Mutational analysis of an antibody Fv against a cytochrome b5 heme-binding domain

The target is a eukaryotic cytochrome b5 heme-binding domain-containing protein.

Target sequence: MEFTPAQLIQYNGTDPSKPIYVAIKGRVFDVTTGKSFYGPGGAYAMFAGKDASRALAKMSKNDDDVTPSLDGLTEKEMGVLSDWEKKFEAKYPVVGRVV

Starting Fv, numbered sequentially along each chain: VH: EVQLVESGGGLVQPGGSLRLSCVASGFDFRYSIMNWVRQAPGKGLEWLSYIHHNSDYTYYADSVKGRFTISRDNAKNSMYLQMNSLRAEDTAVYYCVRDILVEILGVPDFVLASWGQGTLVTVSS VL: DIVMTQSPLSLPVTPGEPASISCRSSQSLYSLRLNELDWYLQKPGQSPQLLIYLASNRASGVPDRFSGSGSGTDFTLKISRVEAEDVGVYYCMQNYKIPTFGQGTRLEIK

Modelled complex:
């Protein structure tokens, strides 16, 4: 399935009838089983309904870092992002892509 | 109190089928990742499969892929393992196991934390 | 698959003395500052119970005489003073990829 950013934000956990999605490098993951962390009030709730690639690469919770941009990331930061991708792939289904 | 109760084990001939059930209580089953793990008599542990809260997302160990099917019914707080084309090496105690989400150093991670008592499957000609 | 190798496979221990169990993985389990290595105890006639998660974190209700350490490929479970209720089989497990378990270490009182 394909999601625009405007569509993706609908899955930010504010509607309890909908799953919670987080995108990484354009892939949309269903993180609903992680709702204690990604849902409202959770430590990474700012990522819900958004592409969190830059924030995850930088280990950042800064709202300005919650973007798909990989510009200027160091080799170490790209490695961290790869590790997050592997962690998400292990436990969260991929349900689509951001377009 | 978390409880996981497996049932449906028994004696079956090679090539036969059996369906295991696990009834869960004491947690929100709808949002839990659930697993099957088995232990052959006198042997170690082997992870078999997990299922996400959305039943469409499942994963299998190579040893059972194509023969076993994991499923769930969230309305009944139940998980199932349909086992087909059974072989002697499938003889084992089968455990229902719940993942829990923990957080260490700001990183969430899943852990196989709650185990049922197991149900014995014996495949013998 | 990641192969997990435990040693020793049999561990007779005098009550009150320390015990140490080694677990080695065929590849590093380190990711995001964590090691994806868990320890389980299966007491006689019981199902496995979580003892240590992410190399060094005690599960709820686990006595502080149990500790875990290590990083990367080499991990250790220690019991500072073995008690009779510690008898059973100890398993390490990696959760870095599809979970796999070590062969088990049978701890017995001698």
């Amino acid at each position: 399935m394909e999601f625009t950013p405007a569509q993706l934000i609908q899955y930010n956990g504010t509607d309890p009838s909908k799953p919670i999605y987080v995108a990484i490098k354009g892939r949309v993951f269903d993180v609903t089983t992680g709702k204690s962390f990604y849902g409202p009030g959770g430590a990474y709730a700012m990522f819900a309904g958004k592409d969190a690639s830059r924030a995850l690469a930088k280990m950042s919770k800064n709202d300005d870092d919650v973007t798909p941009s990989l510009d200027g990331l160091t080799e170490k930061e790209m490695g961290v992002l790869s590790d997050w991708e592997k962690k998400f792939e292990a436990k969260y289904p991929v349900v689509g892509r951001v377009v | 109190e978390v409880q996981l109760v497996e049932s449906g084990g028994g004696l079956v001939q090679p090539g036969g089928s059996l369906r295991l059930s696990c009834v869960a209580s004491g947690f929100d089953f709808r949002y839990s990742i659930m697993n099957w793990v088995r232990q052959a008599p006198g042997k170690g542990l082997e992870w078999l499969s997990y299922i996400h809260h959305n039943s469409d997302y499942t994963y299998y160990a190579d040893s059972v892929k194509g023969r076993f099917t994991i499923s769930r019914d969230n309305a009944k707080n139940s998980m199932y393992l349909q086992m087909n084309s059974l072989r002697a090496e499938d003889t084992a105690v089968y455990y229902c196991v719940r993942d829990i989400l923990v957080e260490i150093l700001g990183v969430p991670d899943f852990v196989l934390a709650s185990w049922g008592q197991g149900t014995l499957v014996t495949v013998s000609s | 698959d990641i192969v997990m190798t435990q040693s020793p496979l049999s561990l007779p221990v005098t009550p009150g003395e320390p015990a140490s169990i080694s677990c080695r993985s065929s590849q590093s389990l380190y990711s995001l500052r964590l090691n994806e290595l868990d320890w389980y105890l299966q007491k006689p006639g019981q199902s496995p119970q979580l003892l240590i998660y992410l190399a060094s974190n005690r599960a709820s209700g686990v006595p502080d005489r149990f500790s875990g350490s290590g990083s990367g490929t080499d991990f250790t479970l220690k019991i500072s003073r073995v008690e009779a209720e510690d008898v059973g089989v100890y398993y390490c497990m990696q959760n870095y990829k599809i979970p796999t378990f070590g062969q088990g270490t049978r701890l017995e009182i001698k």

All structures and binding outcomes described here are computed predictions, with no experimental measurements behind them.

Trial 1 takes the starting Fv as the baseline and mutates heavy-chain Tyr50 to Arg in CDR-H2, and Asp99 to Glu and Leu101 to Tyr in CDR-H3. Variant and baseline are predicted to bind about equally, so the baseline stands. Position 50 loses its hydrogen bond to the target Ala90 backbone, position 99 loses its salt bridge to target Lys91, and position 101 shifts from target Gly34 to Phe37. Heavy-chain Asp109 and light-chain Asn95 now engage Lys91, which may offset the losses.

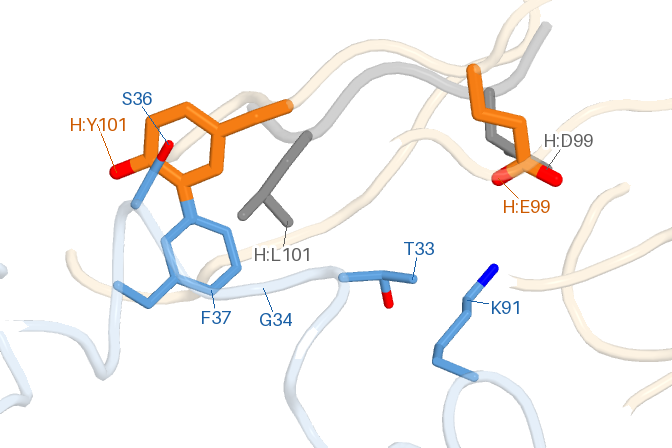
Heavy-chain Leu101 to Tyr and Asp99 to Glu, with old side chains in gray, new ones in orange, and target residues including Gly34, Phe37 and Lys91 in blue. Only one of the repeated predictions is pictured each time, with dashes for its possible hydrogen bonds; only those that persist from model to model count as bonds in the text.

Trial 2 combines heavy-chain Leu101 to Glu, Ile104 to Glu and Phe110 to Gly, all in CDR-H3. Predicted affinity is diminished, and the set is dropped. Glu101 reaches target Phe37, Lys91 and Tyr92, while heavy-chain Asp99 loses its salt bridge to Lys91. Position 104 has no stable contact in either form. Gly110 gives up the ring that lay against target Thr33, Lys91 and Tyr92, a plausible cost, although this trial cannot separate the mutations.

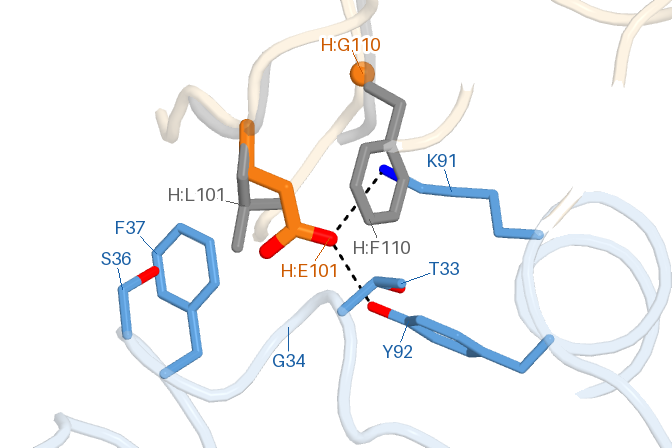
Heavy-chain Leu101 to Glu and Phe110 to Gly, with target Thr33, Phe37, Lys91 and Tyr92.

Trial 3 mutates light-chain Leu32 to Pro in CDR-L1. With this change, modelled association deteriorates sharply, and leucine stays. Leu32 rests against Asp83, Trp84 and Lys87 on a target helix. Proline has less reach and restricts the backbone, so it may distort the loop, but the variant cannot be placed reliably enough to assign new contacts.

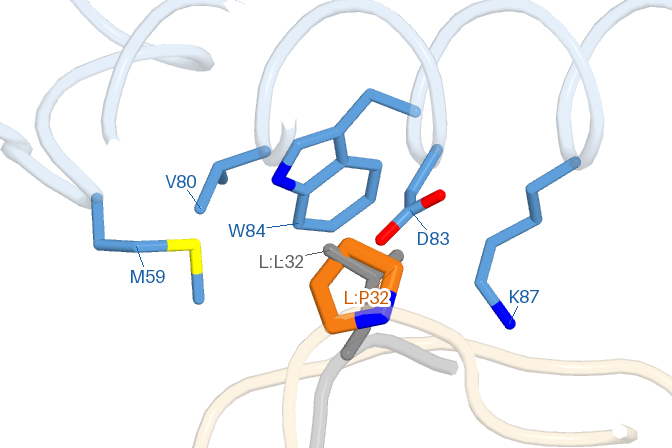
Light-chain Leu32 to Pro, with target Asp83, Trp84 and Lys87.

Trial 4 mutates heavy-chain Tyr31 to Arg in CDR-H1. In short, the prediction is worse binding, and the mutation is discarded. Tyrosine lies against target Thr32 and Lys35. Arginine keeps the Thr32 contact but brings its positive charge close to that of Lys35, which suggests repulsion. Heavy-chain His52 also loses packing against target Lys91 and Tyr92.

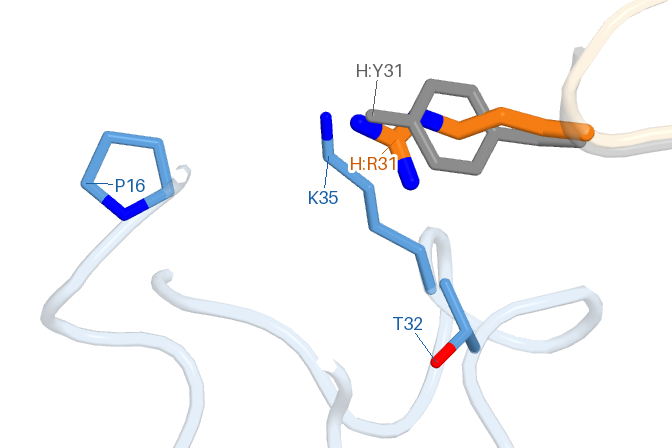
Heavy-chain Tyr31 to Arg, with target Pro16, Thr32 and Lys35.

Trial 5 mutates light-chain Ser31 to Leu in CDR-L1. This variant is predicted to be a stronger binder and becomes the baseline. Serine only grazes target Asp83, whereas leucine lies across Asp83, Lys86 and Lys87. Although charged at their tips, these helical residues offer nonpolar carbon nearer the backbone. Covering it probably outweighs the packing that heavy-chain Ile33 and His52 lose against target Lys91.

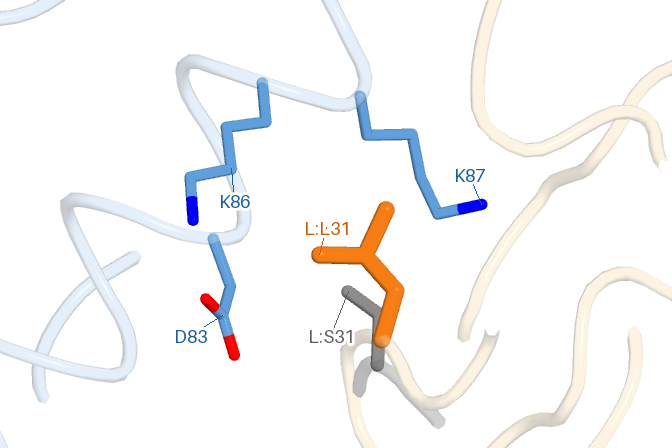
Light-chain Ser31 to Leu, with target Asp83, Lys86 and Lys87.

Trial 6 mutates heavy-chain His52 to Tyr in CDR-H2. The change seems to leave predicted affinity intact and is not adopted. Histidine hydrogen-bonds to the target Lys91 backbone and touches Pro93. Tyrosine forfeits that bond but spreads over Lys91, Tyr92 and Pro93, apparently an even exchange of a polar contact for broader packing.

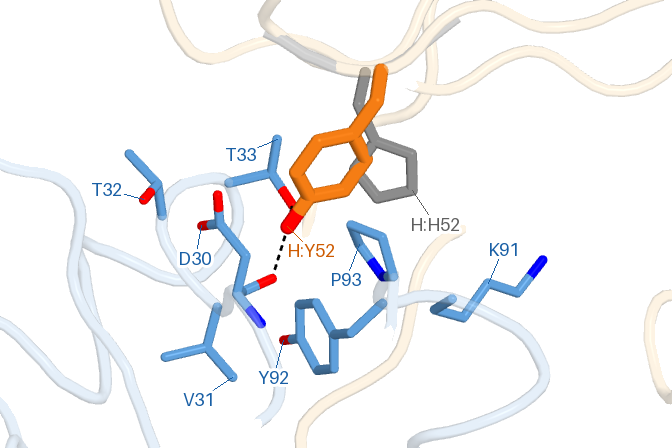
Heavy-chain His52 to Tyr, with target Lys91, Tyr92 and Pro93.

Trial 7 mutates light-chain Leu32 to Phe. Against the baseline, the variant is predicted to bind more weakly, and it is set aside. The ring keeps leucine's partners and adds target Met59 and Val80. However, heavy-chain Val107 loses target Trp84, and light-chain Leu31 loses target Asp83. The larger side chain may gain its contacts at the expense of its neighbors' fit.

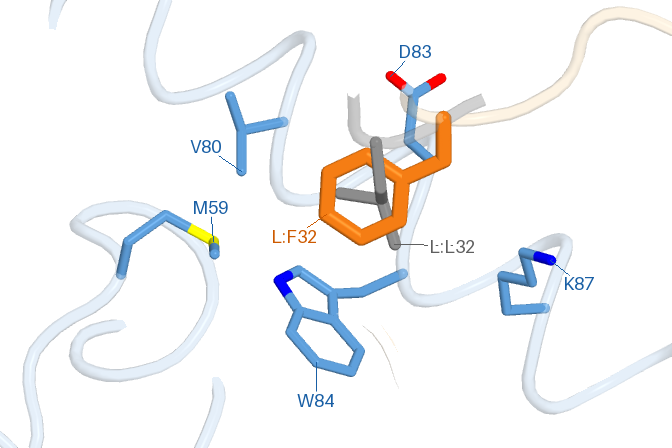
Light-chain Leu32 to Phe, with target Met59, Val80, Asp83, Trp84 and Lys87.

Trial 8 mutates heavy-chain Phe110 to Gly alone. Computed affinity is reduced relative to the baseline, so phenylalanine remains. Packing against target Thr33, Lys91 and Tyr92 shrinks to a glancing contact with Lys91, and a new hydrogen bond from heavy-chain Glu103 to target Tyr44 does not appear to compensate. The missing ring probably leaves a gap, which may also have contributed to the outcome of trial 2.

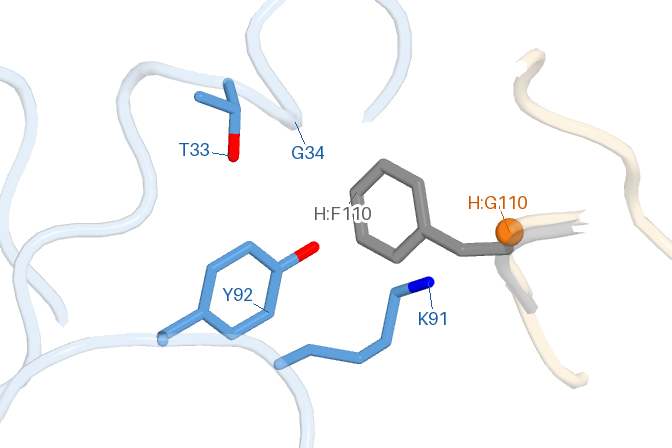
Heavy-chain Phe110 to Gly, with target Thr33, Gly34, Lys91 and Tyr92.

Trial 9 mutates heavy-chain Leu101 to Glu alone. With it, modelled association seems to improve, and the variant becomes the baseline. Leucine touches target Gly34 and Phe37. Glutamate keeps the Phe37 contact and hydrogen-bonds to both the backbone and side chain of target Ser36, suggesting that this site near the start of a helix suits a carboxylate. Heavy-chain His52 and His53 also gain hydrogen bonds to target Thr33 and Asp30, respectively. In trial 2, the accompanying mutations may have masked this benefit.

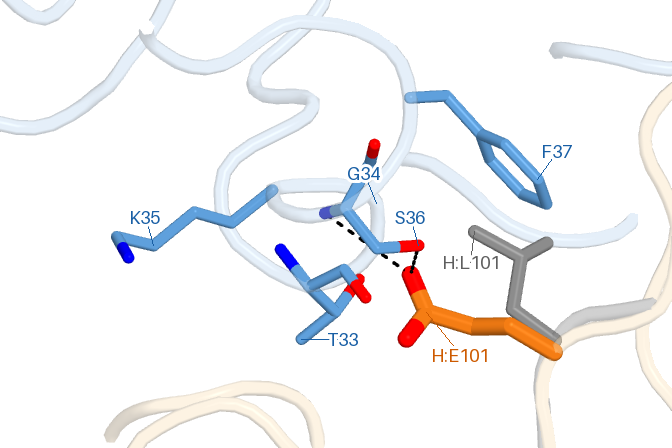
Heavy-chain Leu101 to Glu, with target Gly34, Ser36 and Phe37.

Trial 10 mutates heavy-chain Leu105 to Asn in CDR-H3. In brief, little change in binding is expected, and the baseline stands. Neither side chain engages the target consistently, which probably explains why a polar residue can replace a hydrophobic one here.

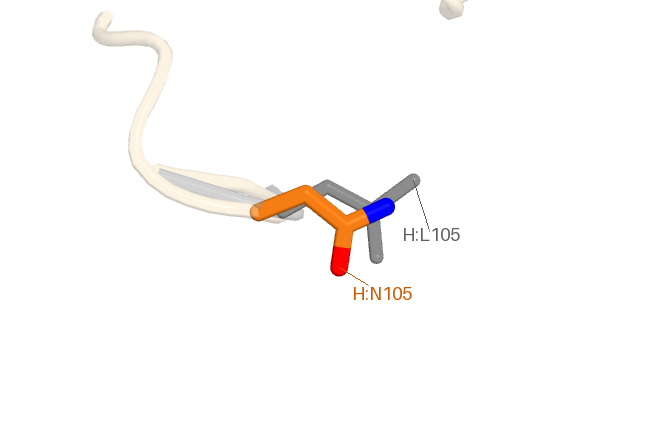
Heavy-chain Leu105 to Asn, with no target residue near enough to be drawn.

Trial 11 combines heavy-chain Pro108 to Ser, Asp109 to Tyr and Phe110 to Tyr in CDR-H3. The variant is predicted to be a far weaker binder and is discarded. Proline nestles against target Phe37, Tyr44 and Trp84; serine keeps only the Phe37 packing, although its backbone hydrogen-bonds to Tyr44 and Lys87. Tyr109 loses the salt bridge to target Lys87. Tyr110 stays against target Lys91 and Tyr92 and adds hydrogen bonds to Tyr92 and the backbones of Thr33 and Gly34. These bonds apparently cannot replace the lost charge pairing and proline's fit and rigidity, though no single mutation can be blamed.

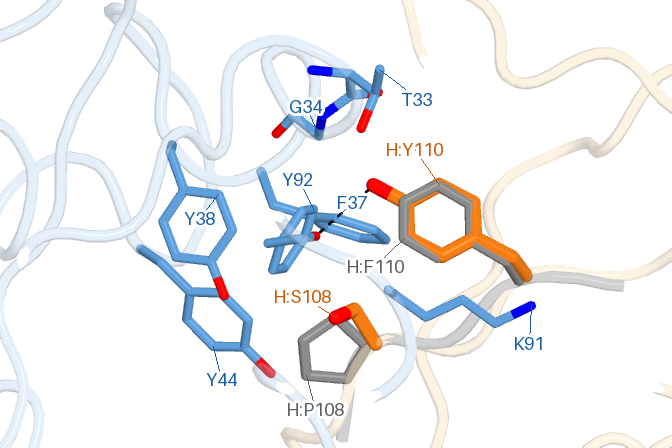
Heavy-chain Phe110 to Tyr and Pro108 to Ser, with target Thr33, Phe37, Tyr44, Lys91 and Tyr92.

Trial 12 mutates heavy-chain Ile33 to Val in CDR-H1. This seems to preserve computed affinity, and the baseline is unchanged. The shorter side chain keeps target Thr33 but no longer reaches Lys91. As in trial 1, heavy-chain position 99 loses its salt bridge while heavy-chain Asp109 and light-chain Asn95 pick up Lys91, suggesting that this lysine can change partners at little cost.

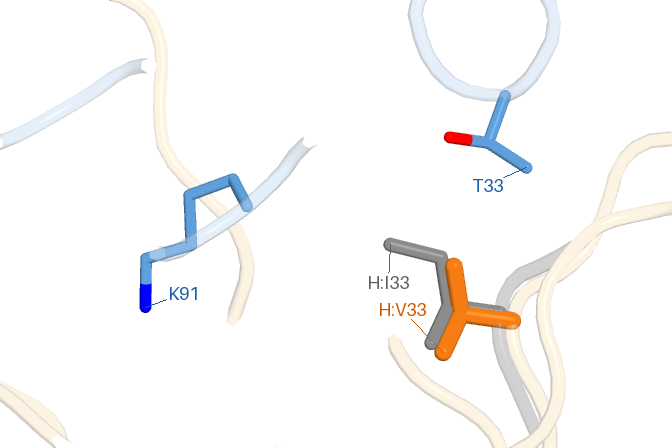
Heavy-chain Ile33 to Val, with target Thr33 and Lys91.

Trial 13 combines light-chain Leu32 to Tyr and Arg33 to Asn in CDR-L1 with Tyr96 to Gly in CDR-L3. Compared with the baseline, the variant is expected to bind more weakly and is not kept. Tyr32 contacts target Met59, Val80 and Asp83 but leaves Trp84 and Lys87, and heavy-chain Glu103 loses its hydrogen bond to target Tyr44. Light-chain positions 33 and 96 make marginal contacts at most, before or after. A poor aromatic fit at position 32 would agree with trial 7, but it is not isolated here.

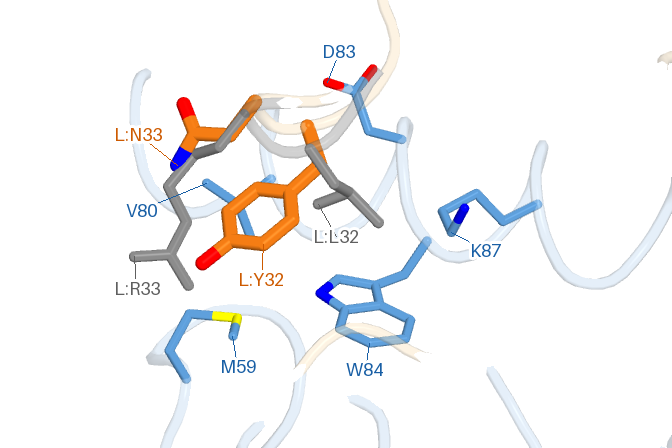
Light-chain Leu32 to Tyr and Arg33 to Asn, with target Met59, Val80, Asp83, Trp84 and Lys87.

Trial 14 combines heavy-chain Asp28 to Glu in CDR-H1, heavy-chain Ala113 to Gly in CDR-H3 and light-chain Tyr96 to Leu. Predicted affinity is improved, and all three enter the baseline. Asp28 has no lasting target contact, whereas the longer glutamate forms a salt bridge with target Lys35. Position 113 remains without a stable contact, Leu96 only brushes target Ala90, and heavy-chain Val107 regains target Trp84. The salt bridge is a plausible contributor, but the credit belongs to the set.

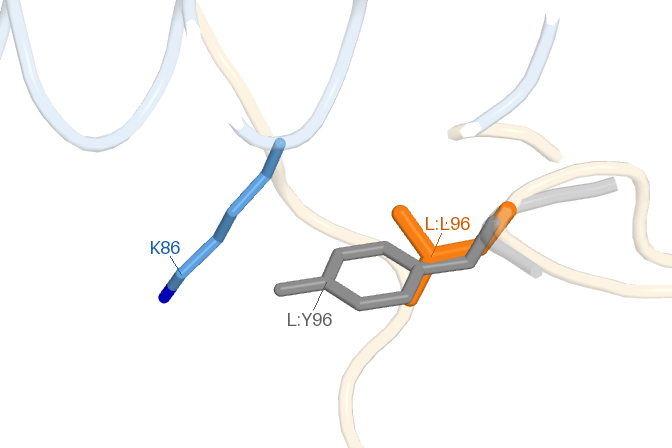
Light-chain Tyr96 to Leu, with target Lys86.

Trial 15 mutates heavy-chain Tyr57 to Leu in CDR-H2. With leucine, modelled association seems to deteriorate, so tyrosine stays. Tyrosine spans target Pro93 and Val95, while leucine contacts Tyr92 and Pro93. Heavy-chain His53 loses its hydrogen bond and packing with target Asp30, and heavy-chain Asp56 approaches that same negative charge. The ring may therefore help position the whole loop.

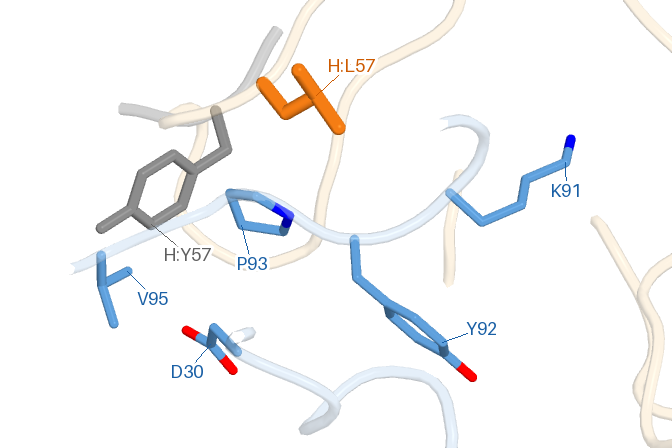
Heavy-chain Tyr57 to Leu, with target Asp30, Tyr92, Pro93 and Val95.

The best design overall is that of trial 14, which is predicted to bind far better than the starting Fv and has a confidently modelled interface. It carries heavy-chain Asp28 to Glu, Leu101 to Glu and Ala113 to Gly, and light-chain Ser31 to Leu and Tyr96 to Leu.

Final Fv: VH: EVQLVESGGGLVQPGGSLRLSCVASGFEFRYSIMNWVRQAPGKGLEWLSYIHHNSDYTYYADSVKGRFTISRDNAKNSMYLQMNSLRAEDTAVYYCVRDIEVEILGVPDFVLGSWGQGTLVTVSS VL: DIVMTQSPLSLPVTPGEPASISCRSSQSLYLLRLNELDWYLQKPGQSPQLLIYLASNRASGVPDRFSGSGSGTDFTLKISRVEAEDVGVYYCMQNLKIPTFGQGTRLEIK

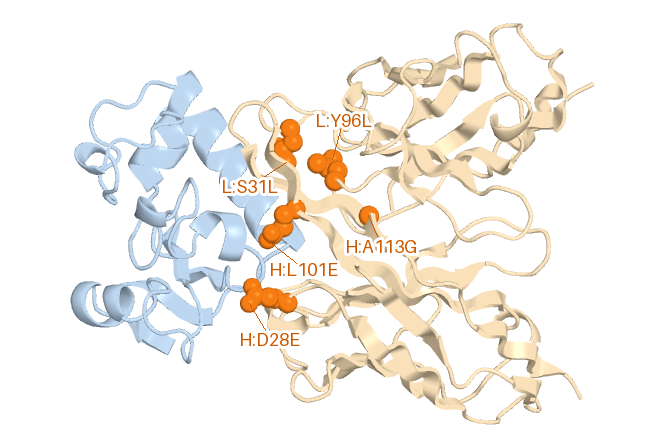
The final complex, with the target in pale blue, the Fv in pale orange and side chains that differ from the start as orange spheres.

Along the target helix bearing Asp83, Trp84 and Lys87, the predictions favor leucines at light-chain positions 31 and 32, with heavy-chain Asp109 and light-chain Glu36 pairing with Lys87. In the heavy chain, they favor an aromatic ring at position 110 against target Thr33, Lys91 and Tyr92, another at position 57 over target Pro93 and Val95, and glutamate at position 101 to bond with target Ser36. The best model also keeps heavy-chain Pro108 against target Phe37, Tyr44 and Trp84, and meets target Lys35 with neutral Tyr31 and acidic Glu28 from the heavy chain, the latter tested only in combination. The predictions disfavor positive charge beside target Lys35, proline or an aromatic ring at light-chain position 32, loss of the ring at heavy-chain position 57 or 110, and the joint replacement of heavy-chain positions 108 to 110 with hydroxyl-bearing residues.